Single edits to a nanobody designed against PQQ biosynthesis protein C

The target was pyrroloquinoline quinone (PQQ) biosynthesis protein C from Paraburkholderia. The modelled site was mostly helical, with a largely nonpolar surface flanked by charged side chains and a loop near the N-terminus. All structures and outcomes were computed rather than measured, so even credible effects on binding remain predictions.

Target sequence: MTETMERTMSSGLWEAEQVFKDRIRAHPFIVSCRAGTMRIETLRHFLAQHAKYSGHFTRYLTALMSNLQTQGDCMALAENLLEEFGLDESGSVSHAELYRTMLRNLGVDAEAEKTLPETQNLIDMMYMQCRHTDHARGLGALCLGAEAIVPELYSGILDGFMKAGVSPDHLMFFSLHIGCDDRHAETMRQIMCRLAETDNARSIAMISAGEAVVNARLRLLDALEAR

Starting nanobody sequence: EVQLQASGGGLVQPGGSLRLSCAASGIWNDFDTLSWYRQAPGKQREVVATIFDFLFTLYQDSVEGRFTISRDMAKNTVYLQMNSLKPEDTAVYFCNAENYGPHPKDYWGQGTQVTVSS

Predicted structure:
């Protein structure tokens, strides 16, 4: 009986989230990382291409926030934004700076690499969804297509680097985001569940936007694996 | 141009069944979602069931367990199997196709009347 109260509002969204996590987990790129068979050169190319995408993250988030309908929802996501900037309590380093430090430690020059068409498509897809005036699309894209799948994606990449001999001390970006992105996703899930509570059409928009981003990510992983 | 046409409606007694069909002309693989909506007189159009291109399905609470959406890729057709019909299911039923990619598109077909009457 207790599980029935949340089933209708969030069960479809939760089920879609699990499907997307499973697709990340099952992708050959991630499987190779966990098996220790991914080449370090390919992992370095991933870092460079991912840098191009993730460098926009605070702008994706602020684009979504500009379309939220209540000050409370904006304030909830503003806390996520402050953490990304490193402006939270403990004098943290921004997530962008943490990424740049990782690139330097691993000898990766992201600016020297040409942006792949698949990387550009992922950037464009995230902006298209987050800039859409229907904020259900930006919520689906950032939550289901990004924050919620990060534990699967980044734990796989982290595993790949560690099995290739890279010290965990040089991979702090990934370990930080595995932990904090669960909290960030939960903030967005609460908004999404409230929106879906009254209208299945909102769930359709959220799930479709999330899938579009997951598909774009998987195409980027395909392109990196083929190189 | 994509055209959608819903068919298979009719008059049925409570507890009965109907199967709706929606045939699409044009490029089928351009759609991310296919949905059935319904509109009763004096009410707003509401989504009843959706199937995604990755075969995930969602149902309105009032039809879960009674209605089943499915698709036939070879025929470019989506179906709605409606079982255990109730008077409140009386409405015009419409199919909808949406694409959420870089060139978002939204298509609606003409409806088919379903009447559940004792």
């Amino acid at each position: 009986m207790t599980e029935t109260m949340e089933r209708t509002m969030s069960s479809g969204l939760w089920e879609a989230e699990q499907v997307f996590k499973d697709r990340i987990r099952a992708h050959p790129f991630i499987v190779s990382c966990r098996a220790g068979t991914m080449r370090i050169e390919t992992l370095r190319h991933f870092l460079a291409q991912h840098a191009k995408y993730s460098g926009h993250f605070t702008r994706y988030l602020t684009a979504l926030m500009s379309n939220l309908q209540t000050q409370g929802d904006c304030m909830a996501l503003a806390e996520n934004l402050l953490e990304e900037f490193g402006l939270d309590e403990s004098g943290s380093v921004s997530h962008a700076e943490l990424y740049r430090t990782m690139l330097r430690n691993l000898g990766v020059d992201a600016e020297a690499e040409k942006t792949l068409p698949e990387t550009q498509n992922l950037i464009d897809m995230m902006y298209m969804q987050c800039r859409h005036t229907d904020h259900a699309r930006g919520l689906g894209a950032l939550c289901l297509g990004a924050e919620a799948i990060v534990p699967e994606l980044y734990s796989g990449i982290l595993d790949g680097f560690m099995k290739a001999g890279v010290s965990p001390d040089h991979l702090m970006f990934f370990s930080l985001h595995i932990g904090c992105d669960d909290r960030h996703a939960e903030t967005m899930r609460q908004i999404m569940c409230r929106l879906a509570e009254t209208d299945n059409a909102r769930s359709i928009a959220m799930i479709s936007a999330g899938e579009a981003v997951v598909n774009a990510r998987l195409r980027l992983l395909d392109a990196l694996e083929a190189r | 141009e994509v055209q959608l046409q819903a068919s298979g409606g009719g008059l049925v007694q409570p507890g009965g069944s109907l199967r709706l069909s929606c045939a699409a002309s044009g490029i089928w693989n351009d759609f991310d979602t296919l949905s059935w909506y319904r509109q009763a007189p004096g009410k707003q159009r509401e989504v009843v069931a959706t199937i995604f291109d990755f075969l995930f399905t969602l149902y309105q609470d009032s039809v879960e367990g009674r209605f089943t959406i499915s698709r036939d890729m070879a025929k470019n057709t989506v179906y709605l199997q409606m079982n255990s019909l109730k008077p409140e299911d009386t409405a015009v039923y419409f199919c909808n196709a949406e694409n959420y990619g870089p060139h978002p598109k939204d298509y609606w077909g003409q409806g088919t009347q379903v009447t559940v009457s004792s």

Residues were numbered sequentially along each chain, without an antibody numbering scheme. Initially, the binder's CDR2 residues F52, F54, F56 and L58 covered a patch including target V19, F20, I204 and I207, while binder Y100 in CDR3 lay against target R137, A205 and S208. Each round applied one edit to the best design so far, the incumbent.

1. H to P at position 103, in CDR3, was predicted to be strongly deleterious. Neither side chain made a lasting target contact. Elsewhere, binder T33 and F52 left target I204 and binder V47 left target N200, while binder Y100 gained a hydrogen bond to target E211. Proline restricts the backbone, so the harm may have spread through the shape of the loop.

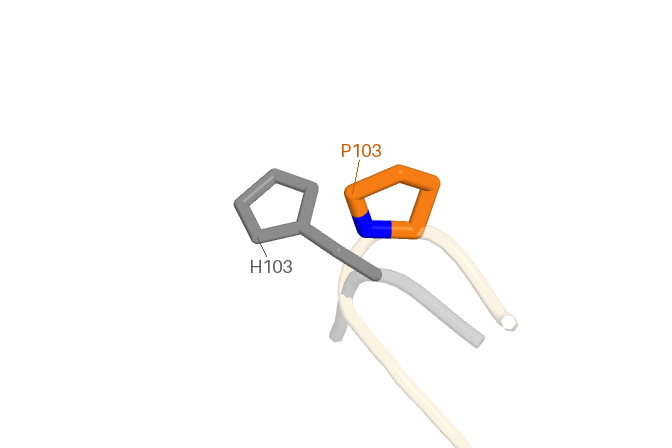
H to P at binder position 103, with the old side chain gray and the new one orange; target residues, blue in these close-ups, were too distant to draw. Dashes in these pictures mark polar contacts in a single prediction; the discussion ignores those that don't recur across predictions.

2. G to W at position 101, in CDR3, was predicted to be damaging. The glycine had only grazed target M125 and M128, whereas tryptophan rested on target P117, E118, N121 and R219. The pose shifted, and although binder D32 formed a salt bridge with target R219, binder T33 and T50 lost target I204. The bulky ring apparently found new surface at the expense of the existing fit.

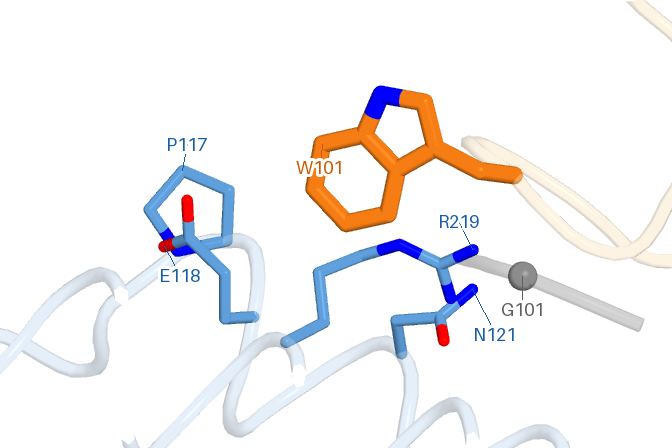
G to W at binder position 101, with target P117, E118, N121 and R219.

3. F to Y at position 52, in CDR2, was predicted to be severely damaging. Phenylalanine had lain against target I204 and I207, and with tyrosine the binder could not be placed reliably. The added hydroxyl probably lacked room or a hydrogen-bonding partner beside these aliphatic side chains.

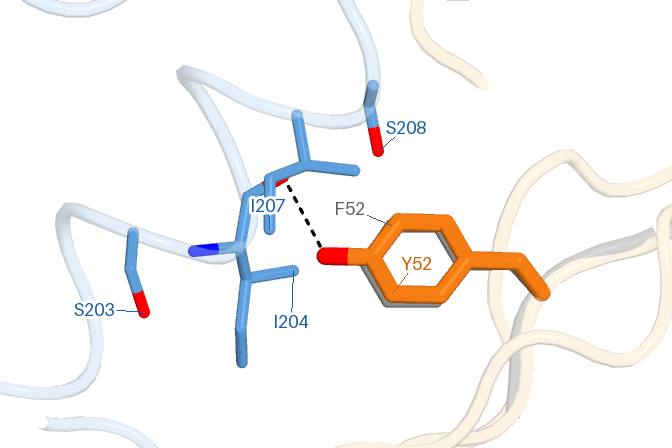
F to Y at binder position 52, with target S203, I204, I207 and S208.

4. D to V at position 53, in CDR2, was predicted to be beneficial. Aspartate had sat near the like charge of target E211, and valine, though it formed no persistent contact, presumably relieved the repulsion. The loop also rearranged: binder F54 gave up target V19, F20 and E211 and made a backbone hydrogen bond to target R23, while binder L55 took over V19 and F20. This design became the incumbent.

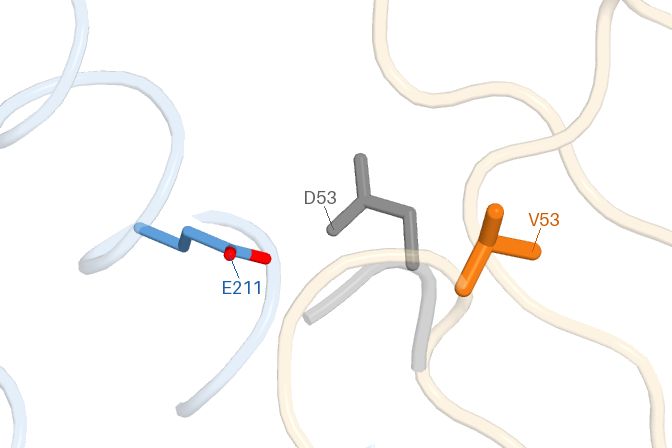
D to V at binder position 53, with target E211.

5. G to W at position 101, now alongside V53, was predicted to be highly deleterious. A marginal contact with target M128 gave way to packing against target N121 and R219. Binder Y100 lost target R137, and in the framework, binder D61 lost its hydrogen bond to target S10 and binder E64 left target T8. The disturbance thus seemed to extend well beyond CDR3.

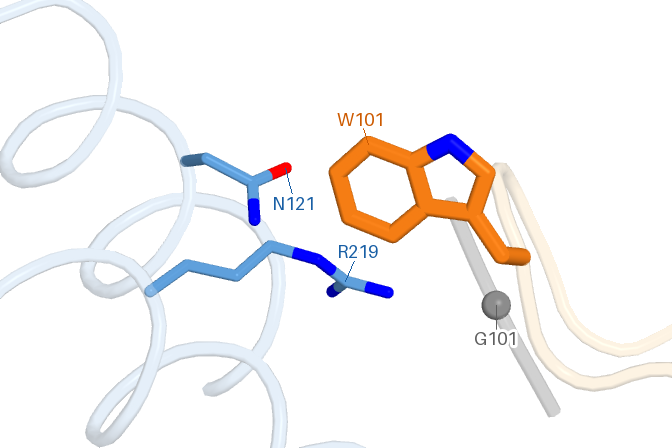
G to W at binder position 101, with target N121 and R219.

6. F to L at position 56, in CDR2, was predicted to be strongly damaging. The ring had touched target R7, E15, A16 and V19; leucine kept E15 and A16 and added I207. Binder L55 lost target V19 and F20, the backbone bond from binder F54 to target R23 disappeared, and binder D32 approached the like charge of target E211. The broad aromatic face may have supported the whole loop in a way leucine could not.

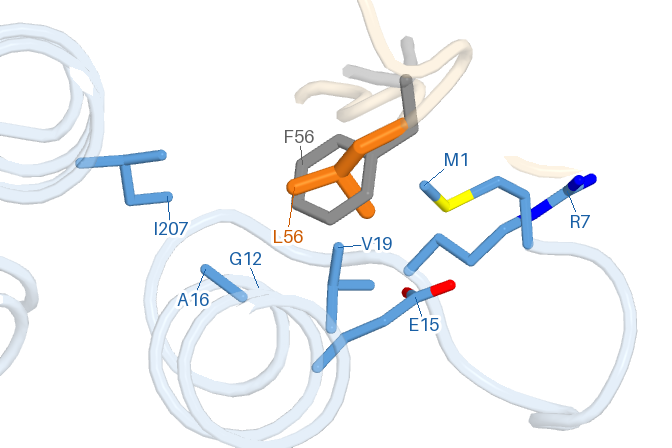
F to L at binder position 56, with target residues including R7, E15, A16, V19 and I207.

7. For Y to E at position 100, in CDR3, the predicted effect was severely deleterious. Tyrosine had rested on target R137, A205 and S208, and glutamate left the binding pose uncertain. Although an acid might have paired with R137, the edit removed a wide packing surface and brought negative charge toward target E211, either of which could explain the result.

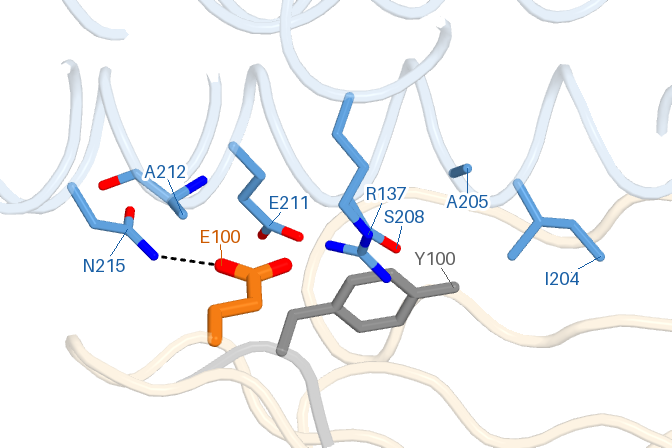
Y to E at binder position 100, with target residues including R137, A205, S208 and E211.

8. F to A at position 54, in CDR2, was predicted to be highly damaging. No dependable pose emerged. In the incumbent, F54 was engaged through a backbone hydrogen bond to target R23, which alanine could also make, so the contacts did not explain the loss. The ring may have shaped the loop or covered nearby nonpolar surface transiently.

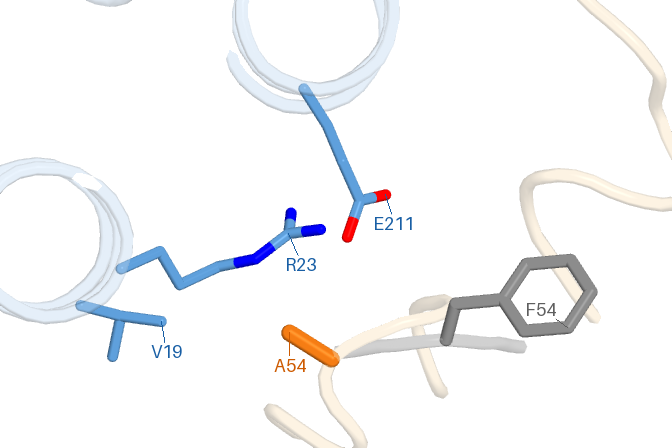
F to A at binder position 54, with target V19, R23 and E211.

9. G to S at position 101 was predicted to be deleterious. Serine brushed target R219 instead of M128. Binder Y100 moved from target R137 and A205 to E211 and A212, and binder L58 lost target T8. Since even a small side chain did harm, the loop may have needed the backbone freedom of glycine as well as its size.

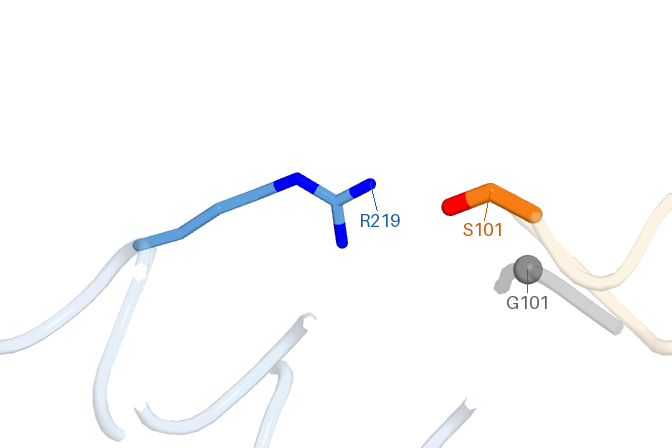
G to S at binder position 101, with target R219.

10. F to D at position 31, in CDR1, was predicted to be advantageous. Neither residue held a stable target contact, so the gain appeared indirect. Binder T33 formed a hydrogen bond to target S208, and binder V53 settled against target E211 and bonded to it through the backbone. Binder L55 released target V19, F20 and E211, which binder F54 now covered. Why aspartate prompted these changes was unclear. The new incumbent carried both D31 and V53.

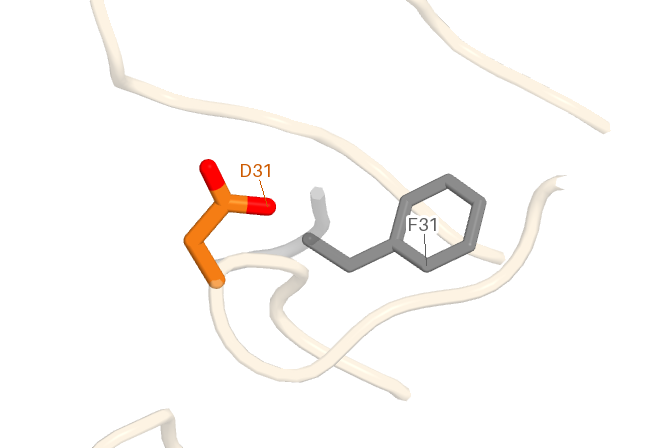
F to D at binder position 31, with no target residue near enough to draw.

11. On this background, H to P at position 103 was predicted to be neutral. The position again stayed clear of the target. Binder D31 gained a salt bridge with target R219, binder Y100 reached target A209 and binder P102 met target M128, without a net advantage, so the edit was not kept. The contrast with round 1 suggested that the cost of proline depended on the rest of the binder.

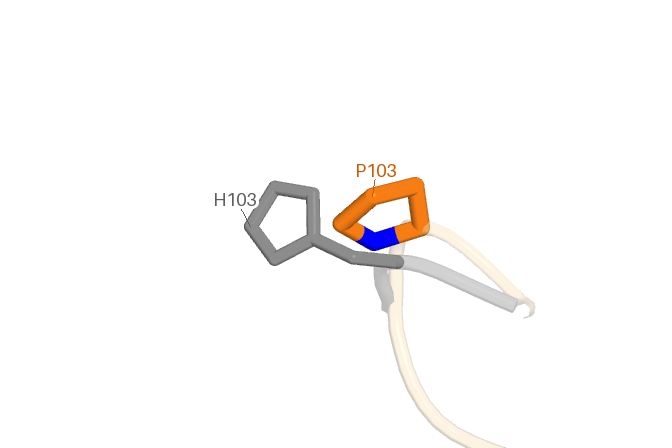
H to P at binder position 103, with no target residue within drawing range.

12. With D31 and V53 present, G to W at position 101 was predicted to be strongly deleterious. Tryptophan traded faint contacts with target M125 and M128 for P117, E118, N121 and R219, and the pose moved. Binder D31 gained polar bonds to target N215 and R219, but binder T33 switched from target S208 to E211, and binder Y100 lost its backbone hydrogen bond to target Q129. New contacts evidently did not compensate for the displacement.

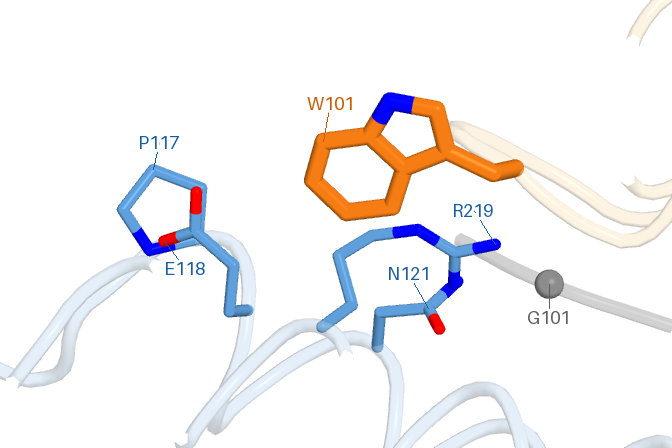
G to W at binder position 101, beside target P117, E118, N121 and R219.

13. F to L at position 54 was predicted to be damaging. Phenylalanine had spanned target V19, F20, R23, E211, V214, N215 and L218, of which leucine retained only F20, R23 and E211. The backbone bond to E211 survived, another formed to R23, and binder T57 bonded to target R7. The smaller side chain probably left too much nonpolar surface uncovered.

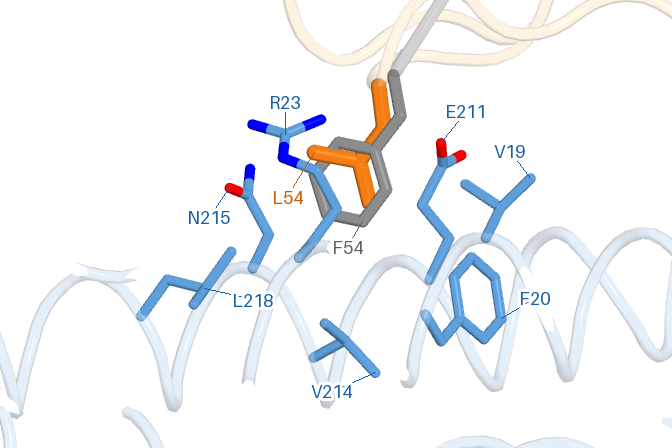
F to L at binder position 54, with target V19, F20, R23, E211, V214, N215 and L218.

14. F to W at position 54 was predicted to be deleterious. Tryptophan preserved the backbone bond to target E211 and every packing partner except target V19. So small a difference explained the outcome only partly, but together with alanine and leucine it suggested a pocket best matched by the size and shape of phenylalanine.

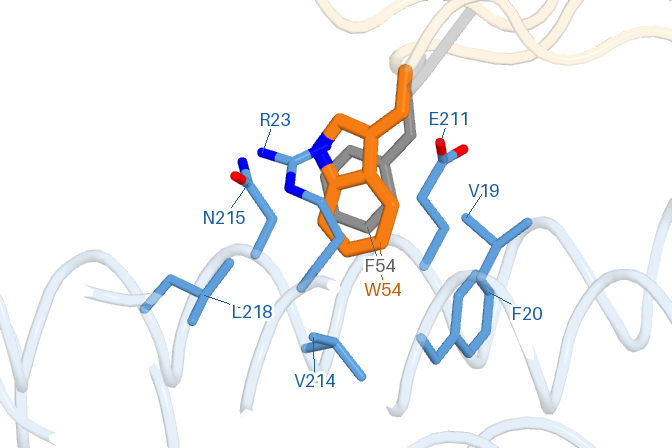
F to W at binder position 54, with target V19, F20, R23, E211, V214, N215 and L218.

The best design overall came from round 10 and combined D to V at position 53 with F to D at position 31. It was predicted to be far better than the starting nanobody, and its interface was modelled with confidence.

Final nanobody sequence: EVQLQASGGGLVQPGGSLRLSCAASGIWNDDDTLSWYRQAPGKQREVVATIFVFLFTLYQDSVEGRFTISRDMAKNTVYLQMNSLKPEDTAVYFCNAENYGPHPKDYWGQGTQVTVSS

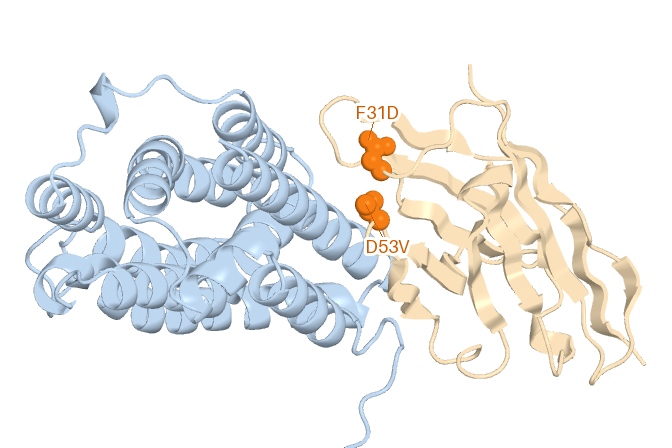
The final complex, with the target pale blue, the binder pale orange and the side chains that differ from the start as orange spheres.

The predictions favored a binder with three phenylalanines in CDR2: F52 on target I204 and I207, F54 between target V19, F20, V214 and L218, and F56 on target A16, V19, F20 and I207. They also favored uncharged valine at binder position 53 beside target E211, tyrosine at 100 against target R137, A205 and S208, glycine at 101, and aspartate over phenylalanine at 31. Binder V47 and T50 on target I204, T33 bonded to target S208, and Y59 and D61 bonded to the target's N-terminal loop supported the modelled interface but were never varied. The predictions disfavored acidic residues at binder positions 53 and 100, a hydroxyl on the ring at 52, a smaller or larger residue at 54, leucine at 56, and either side chain tried at 101, while proline at 103 was at best tolerated.